# Editing a minibinder against a RidA family protein

The target is a RidA family protein from Pseudomonadota.

Target sequence: MDRPVFIVAPGAGEKLREILHFSSAVRIGDRLETSGHGGWNDKLEIPGDLDAEIAGAFRNIELVLTQAGASWNHVVHVNTYHVGGFPPIVNDTIVKLYRQYMPHHAPTWTQLGVESLGLPEMRFEIRITAIIH

Starting binder sequence: GFSEQDKAIVIRAAEMVAHRYKNEPGKPIVILKDKNGKETKYEFKTFDEMIKFLKELIDDDDTDSDIKIRLSHQ

Computed backbone of the complex, before any changes:
Amino acid sequence: MDRPVFIVAPGAGEKLREILHFSSAVRIGDRLETSGHGGWNDKLEIPGDLDAEIAGAFRNIELVLTQAGASWNHVVHVNTYHVGGFPPIVNDTIVKLYRQYMPHHAPTWTQLGVESLGLPEMRFEIRITAIIH
Amino acid sequence: GFSEQDKAIVIRAAEMVAHRYKNEPGKPIVILKDKNGKETKYEFKTFDEMIKFLKELIDDDDTDSDIKIRLSHQ
């Protein structure tokens, strides 16, 4: 039985673990699971433009993947969570980012609308499952 | 004192807690742990009071305290 290894992204991830007692990701053998991540910068600020928020969330997932010794090519499932529904810019941005980050495979995808997310101005949250082989 | 990045993160984390738990029972709690490992626990009536306390704390340039935030039932 592989023991879980909890992973903390540098900067905001370290401070969030201290203050709120959660980790950025967990690795169990070949499987990696991330916490949900928003489109924040290193001060937890959310950009005003929705496409910039979505792109920021993908960059934050890349930071966590890199810290775990993984990359986007290991990602098999993506969960996205949305406040404000799905105007065309939402999926246009996400699909563009899927092609940019995962040009050689298409992950499975679960997309949900929700009433609220972890910060009041958040409109987008993403978590992933990766298989590192 | 706290770096400017750490000051911003503390306040944003407090706002995250306030937002996520605004309709939950329990009172906000801040736990400070100093460099000697001593923990001091502060309980507040509201999240607004907790955030005001944290803003004053980080302005006092105290660099030796670790900060944890939870509800009284956590």
């Amino acid at each position: 039985m592989d023991r879980p290894v909890f992973i903390v992204a540098p900067g905001a991830g370290e401070k969030l673990r201290e203050i709120l007692h959660f980790s950025s990701a967990v690795r169990i053998g070949d499987r990696l699971e991330t916490s949900g991540h928003g489109g924040w910068n290193d001060k937890l600020e959310i950009p005003g433009d929705l496409d910039a928020e979505i792109a920021g969330a993908f960059r934050n997932i890349e930071l966590v993947l890199t810290q775990a010794g993984a990359s986007w090519n290991h990602v098999v499932h993506v969960n996205t969570y949305h406040v404000g529904g799905f105007p065309p810019i939402v999926n246009d941005t996400i699909v563009k980012l899927y092609r940019q980050y995962m040009p050689h495979h298409a992950p499975t995808w679960t997309q949900l609308g929700v009433e609220s997310l972890g910060l009041p101005e958040m409109r987008f949250e993403i978590r992933i499952t990766a298989i590192i082989h | 004192g706290f770096s400017e990045q750490d000051k911003a993160i503390v306040i944003r984390a407090a706002e995250m807690v306030a937002h996520r738990y605004k309709n939950e029972p329990g009172k906000p709690i801040v736990i400070l742990k100093d460099k000697n490992g001593k923990e001091t626990k502060y309980e507040f009536k509201t999240f607004d009071e907790m955030i005001k306390f944290l803003k004053e704390l980080i302005d006092d340039d105290d660099t030796d305290s670790d900060i944890k935030i939870r509800l009284s039932h956590q």

All structures and binding outcomes here are computed predictions, not laboratory measurements.

## I9V and R20Q

In the computational model, do I9V and R20Q together tighten or loosen the complex? They loosen it, and the starting design remains the current lead.

Both positions lie on the binder's first helix, where Ile9 rests against target Ala12 and Lys15, and Arg20 against target Gly118. Each replacement is shorter, and glutamine also gives up a positive charge. Lost reach may be the trouble, but the mutant cannot be placed reliably on the target, and either edit could be responsible.

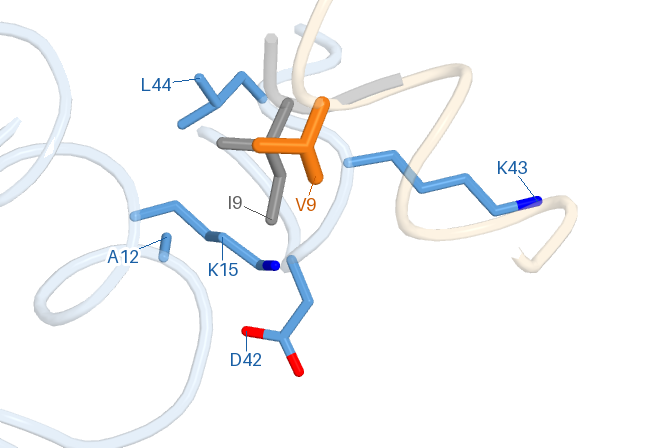
The I9V site near target Ala12, Lys15, Asp42, Lys43 and Leu44, with the old side chain gray, the new one orange and target residues blue. These views use one predicted model apiece and draw its polar contacts as dashes; the description keeps to bonds found in a majority of the models.

## A13F and D66H

Is the mutant carrying A13F and D66H predicted to bind more tightly than the current lead? No, modelled binding is weaker, and neither edit is kept.

Binder Ala13, on the first helix, sits against target Ile19. Binder Asp66, in a loop, lies next to target Glu18, an awkward pairing of negative charges. Histidine should ease that repulsion, while phenylalanine may be too large for the space alanine fills. With no dependable model of the complex, the two effects cannot be separated.

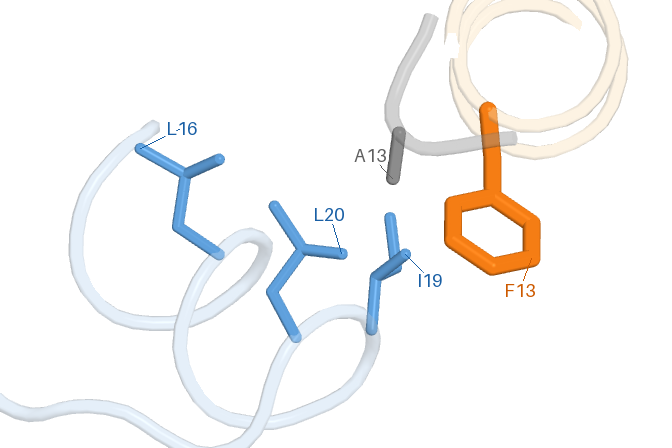
The A13F site beside target Leu16, Ile19 and Leu20.

## H19N and R70Y

Do H19N and R70Y raise predicted binding? They do, by a wide margin, and this mutant becomes the current lead.

On the first helix, binder His19 hydrogen-bonds to the backbone of target Leu117 and leans on Gly118, Leu119 and Pro120. Asn19 keeps the Leu117 bond and the Pro120 contact, and adds a hydrogen bond to the Gly118 backbone. A compact amide seems well suited to this loop's exposed backbone. On the binder's third strand, Arg70 has no lasting partner, whereas Tyr70 lies against target Glu18.

Other contacts shift too. Binder Lys68 meets Glu18, the backbone of binder Ile69 hydrogen-bonds to it, and binder Asp66 no longer sits close to its like charge. Binder Ala13 gains target Leu20 as binder Val17 slips from it. The gain belongs to the two edits as a pair.

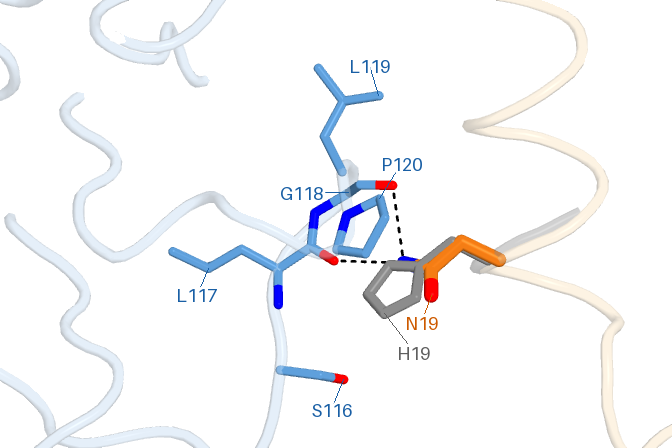
The H19N site beside target Ser116, Leu117, Gly118, Leu119 and Pro120.

## T63V

Suppose T63V is present. Does the model make this a poorer binder? Yes, a much poorer one, so Thr63 stays.

Neither threonine nor valine at this binder loop position makes steady contact with the target. Yet binder Lys68, Ile69 and Tyr70 all lose their hold on target Glu18, and Ile69 settles against target Ile19 instead. Valine resembles threonine in shape but lacks its hydroxyl, so that group may help the loop position the strand that follows.

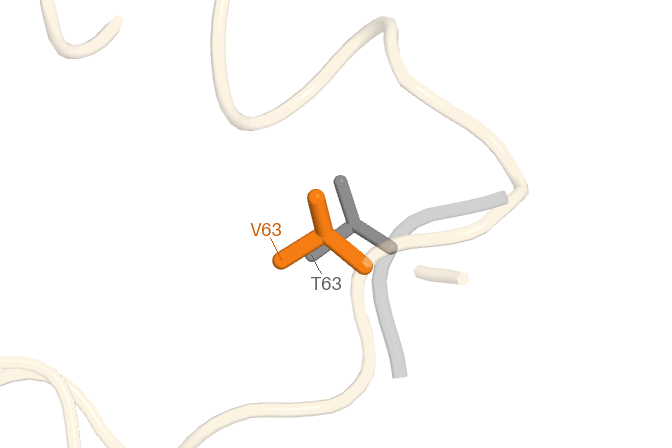
The T63V site, with no target residue near enough to be drawn.

## A8Q

Would A8Q tighten or loosen the predicted grip on the target? It would loosen it, and the current lead is unchanged.

Ala8, on the binder's first helix, touches target Lys43, and glutamine does the same. The difference appears a turn away, where binder Gln5 stops nestling against target Asp42. The longer side chain may nudge this end of the helix away from the target loop.

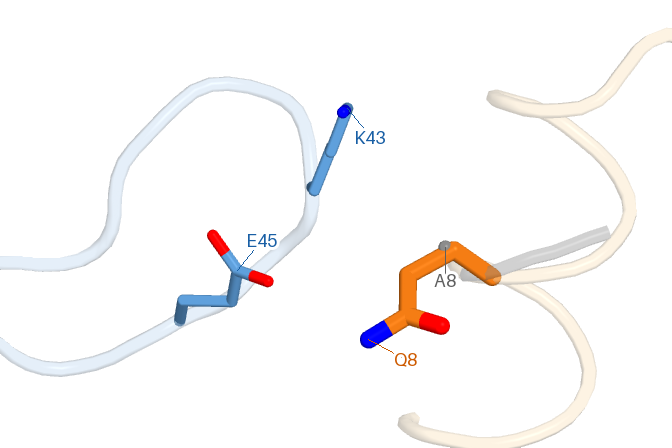
The A8Q site near target Lys43 and Glu45.

## Q5L and I69A

What happens to computed binding with Q5L and I69A? It falls sharply, and both edits are dropped.

Binder Gln5 touches target Asp42 and hydrogen-bonds to its backbone, a bond that leucine's side chain cannot make. Binder Ile69 bonds to target Glu18 through its own backbone. Alanine could do that too, but it favors strands less and may leave this one poorly supported. The model finds no convincing placement for the mutant, so both explanations remain inferences.

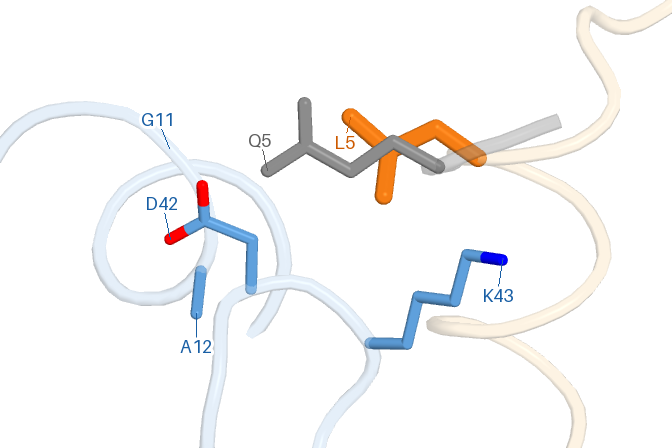
The Q5L site near target Gly11, Ala12, Asp42 and Lys43.

## V17I, S65D and I67T

In the model, do V17I, S65D and I67T tighten or loosen the complex? They tighten it, and all three pass into the current lead.

Val17, on the binder's first helix, only grazes target Leu20. Isoleucine is one carbon larger and makes a proper hydrophobic contact with it. In the binder's loop, position 65 has no steady partner before or after, and position 67 just brushes target Glu18 either way. The Leu20 contact is the most visible explanation, although the loop edits may contribute indirectly.

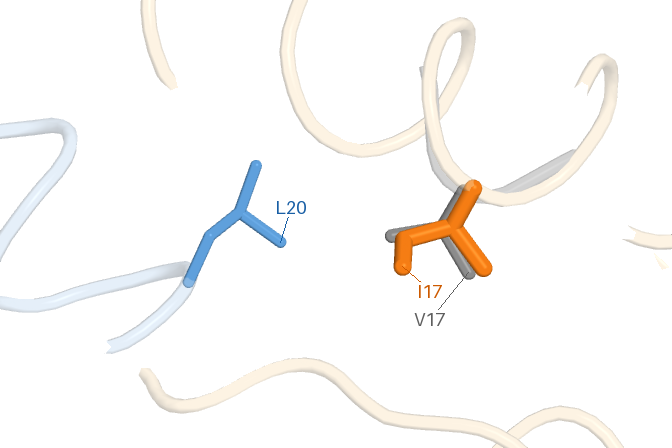
The V17I site beside target Leu20.

## R20F and I69V

Is the mutant with R20F and I69V expected to bind more tightly than the current lead? No, its predicted binding is weaker, and it is set aside.

Binder Arg20 now only skims target Gly118, and phenylalanine makes fuller contact there. On the strand, binder Val69 preserves the backbone hydrogen bond that Ile69 makes to target Glu18. These contacts do not explain the decline, and they show that touching more of the target need not improve a design.

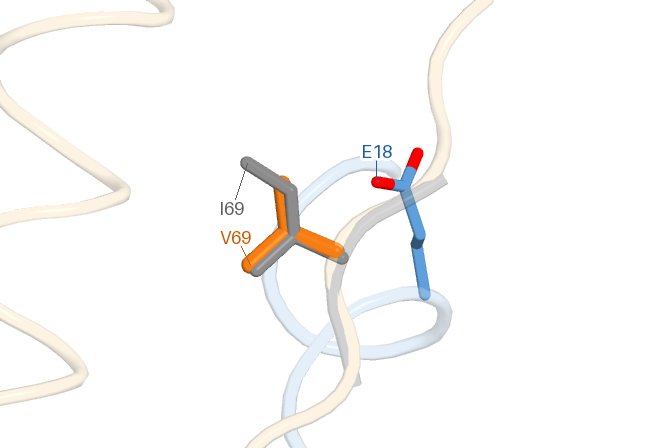
The I69V site beside target Glu18.

## N19E

Does N19E raise predicted binding? It does not; it lowers it greatly, so Asn19 stays.

Binder Asn19 hydrogen-bonds to the backbone of target Leu117 and Gly118 and rests on Pro120. With glutamate, the model no longer settles on a trustworthy complex. Asparagine and the original histidine can both donate a hydrogen bond, whereas charged glutamate can only accept one. This loop probably needs a donor, and a negative charge close to target Glu121 may add to the cost.

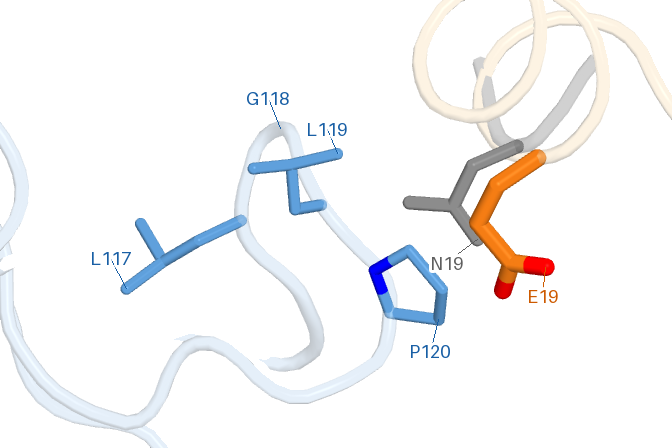
The N19E mutant overlaid on the earlier design's pose, beside target Leu117, Gly118, Leu119 and Pro120.

## I51K

Suppose the binder carries I51K. Is it predicted to become a poorer binder? No, a better one, and this mutant takes over as the current lead.

Position 51 lies on the binder's second helix, and neither isoleucine nor lysine there has a steady target partner. The contacts therefore offer no explanation. Lysine suits helices and exposed surfaces, so an effect on the binder's own fold is possible.

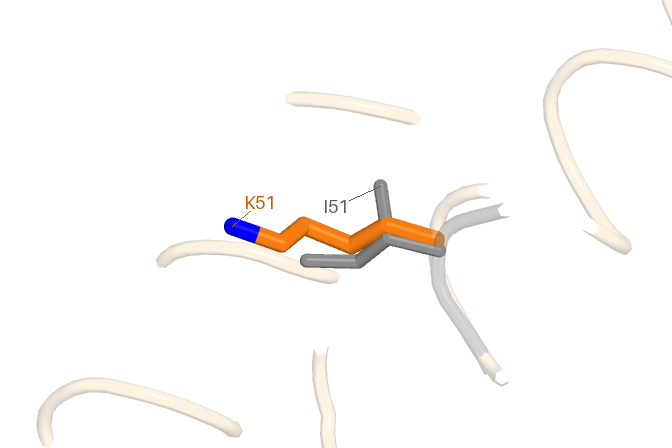
The I51K site, with no target residue within drawing range.

## A13I and K68M

Would A13I and K68M tighten or loosen the modelled grip? They would loosen it severely, and neither is carried forward.

Binder Ala13 fits against target Ile19 and Leu20, while binder Lys68 lies along target Glu18. Branched isoleucine may crowd the first site, and methionine removes a positive charge beside the glutamate. The mutant's position on the target is too uncertain to show which matters. Like the earlier phenylalanine, isoleucine hints that position 13 has little room, though neither is tested alone.

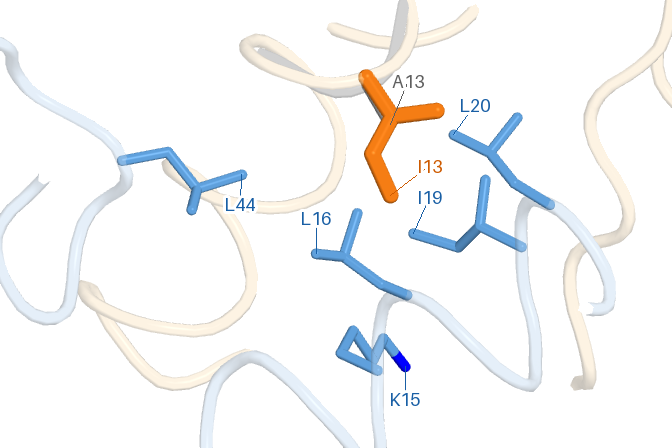
The A13I mutant overlaid on the earlier design's pose, near target Lys15, Leu16, Ile19, Leu20 and Leu44.

## R12V, I17F and I69R

What happens to predicted binding with R12V, I17F and I69R? It weakens drastically, and the current lead stands.

Arg12, on the binder's first helix, forms a salt bridge with target Glu121, hydrogen-bonds to the Leu44 backbone, and lays its long side chain against Leu44 and Leu119. Valine can supply neither polar interaction. Phenylalanine at binder position 17 may overfill the contact with target Leu20, and arginine at 69 puts a charge on the strand residue whose backbone bonds to target Glu18. No credible complex emerges, so the loss cannot be assigned to one edit.

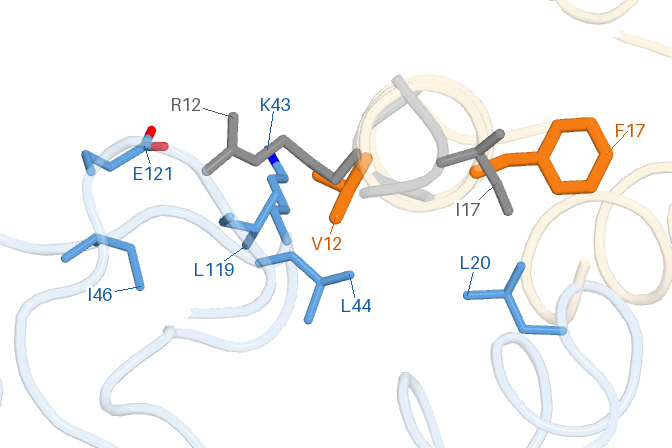
The R12V and I17F sites overlaid on the earlier design's pose, near target Leu20, Lys43, Leu44, Ile46, Leu119 and Glu121.

## I9M, V10W and K68N

In the computed complex, do I9M, V10W and K68N tighten or loosen the hold? They loosen it substantially, and all three are discarded.

Binder Ile9 sits among target Ala12, Lys15, Leu16 and Leu44, with binder Val10 next door against target Ile19. Flexible methionine and bulky tryptophan could spoil that fit. Asparagine at binder position 68 also lacks the length and charge that lysine offers target Glu18. These remain possibilities, since the model cannot place the mutant with confidence.

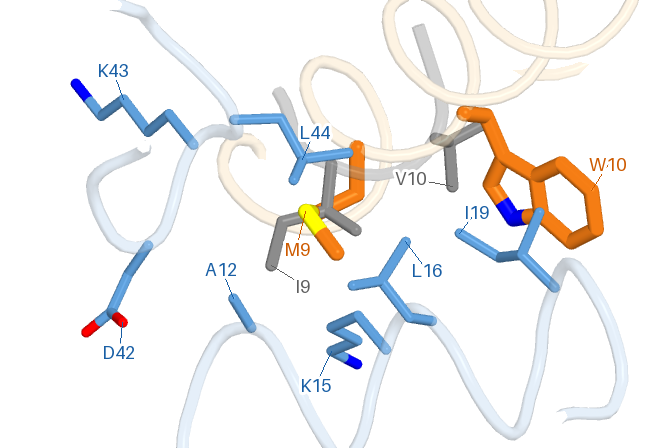
The I9M and V10W sites near target Ala12, Lys15, Leu16, Ile19, Asp42, Lys43 and Leu44.

## A8S

Does the A8S mutant bind more tightly than the current lead in the prediction? No, modelled binding is essentially unchanged, and Ala8 is retained.

Serine at binder position 8 keeps alanine's contact with target Lys43 and adds a hydrogen bond to its backbone. Binder Ile9 meanwhile gains Lys43 but loses target Leu16, which may offset the new bond. Set beside the glutamine result, this suggests that small size matters more here than polarity.

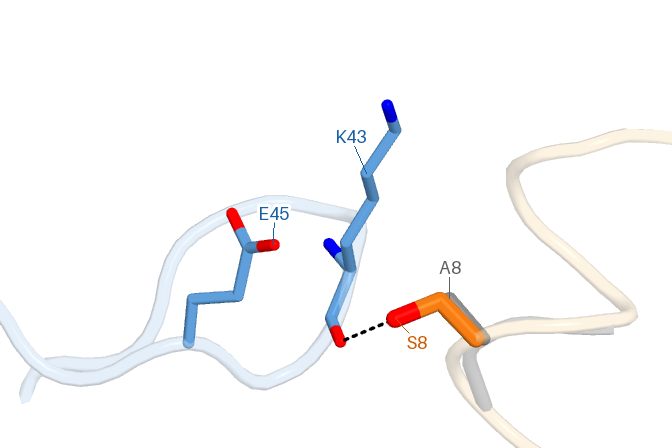
The A8S site near target Lys43 and Glu45.

## A8L and V10I

Do A8L and V10I raise computed binding? They do not; they cut it steeply, and the current lead is kept.

Where binder Ala8 sits firmly against target Lys43, leucine makes only glancing contact with Lys43 and Leu44. Binder Ile10 keeps valine's contact with target Ile19 and adds Lys15. Farther along, binder Met16 gains target Leu20 and binder Asn19 gains target Leu119, but binder Gln5 loses both its hydrogen bond and its contact with target Asp42. The helix seems to lift at its beginning, echoing A8Q, although V10I may share responsibility.

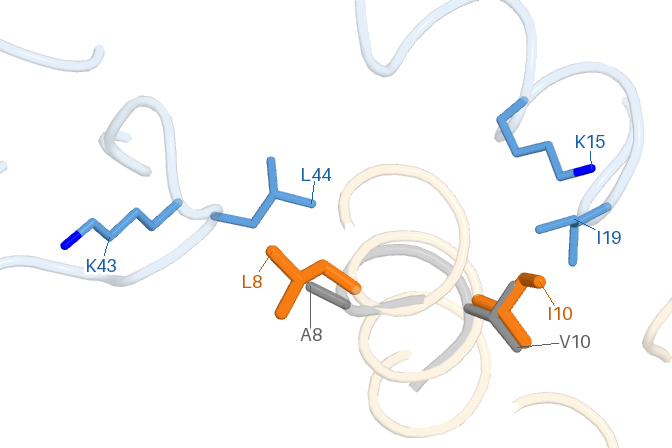
The A8L and V10I sites near target Lys15, Ile19, Lys43 and Leu44.

## Y70K

Suppose Y70K is introduced. Is the result expected to be a poorer binder? No, it is predicted to be about as good as before, and Tyr70 stays.

On the binder's third strand, Tyr70 lies against target Glu18, whereas lysine only brushes Glu18 and Ile19. Binder Ile9 also loses target Leu16. The aromatic ring appears dispensable, which hints, without proving it, that Asn19 supplies much of the earlier gain from H19N and R70Y.

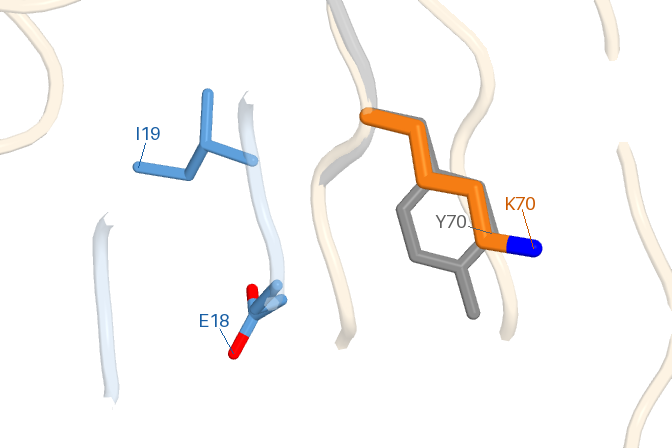
The Y70K site beside target Glu18 and Ile19.

## The resulting design

The best design overall carries V17I, H19N, I51K, S65D, I67T and R70Y. Its modelled interface is confident, and it is predicted to bind far better than the starting design.

Final binder sequence: GFSEQDKAIVIRAAEMIANRYKNEPGKPIVILKDKNGKETKYEFKTFDEMKKFLKELIDDDDTDDDTKIYLSHQ

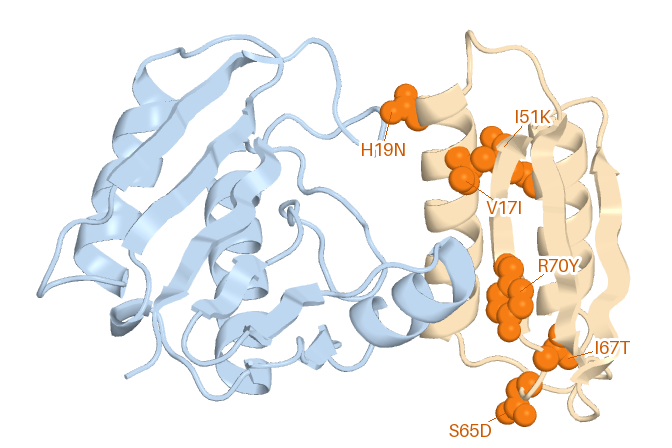
The whole final complex, with the target pale blue, the binder pale orange and side chains that differ from the start shown as orange spheres.

## What this target wants from a binder

The predictions favor a helix with closely fitted hydrophobic side chains. Binder Ile9, Val10, Ala13 and Ile17 cover the target surface running from Ala12 to Leu20, while binder Met16 meets target Leu119. Isoleucine appears to give useful reach at position 17. Mutants with larger residues at 10 or 13 fare worse, though always alongside other edits. Position 8 favors something small, either alanine or serine.

Polar side chains hold that helix to the target's loops. The favored arrangement has binder Gln5 bonding to the target's Asp42 backbone, binder Arg12 to the Leu44 backbone and the Glu121 side chain, and a neutral donor, binder Asn19, to the backbone of Leu117 and Gly118.

The binder's third strand completes the interface. Its Lys68 and Tyr70 lie against target Glu18, the Ile69 backbone bonds to that same residue, and Leu71 touches target Ile19 and pairs with it backbone to backbone. Position 70 also tolerates lysine. Away from the target, the predictions favor keeping binder Thr63 and placing lysine at 51.

They argue against glutamate at binder position 19, bulk at 8 and valine at 63, and they counsel caution over replacing Gln5 or Arg12 with side chains that cannot hydrogen-bond.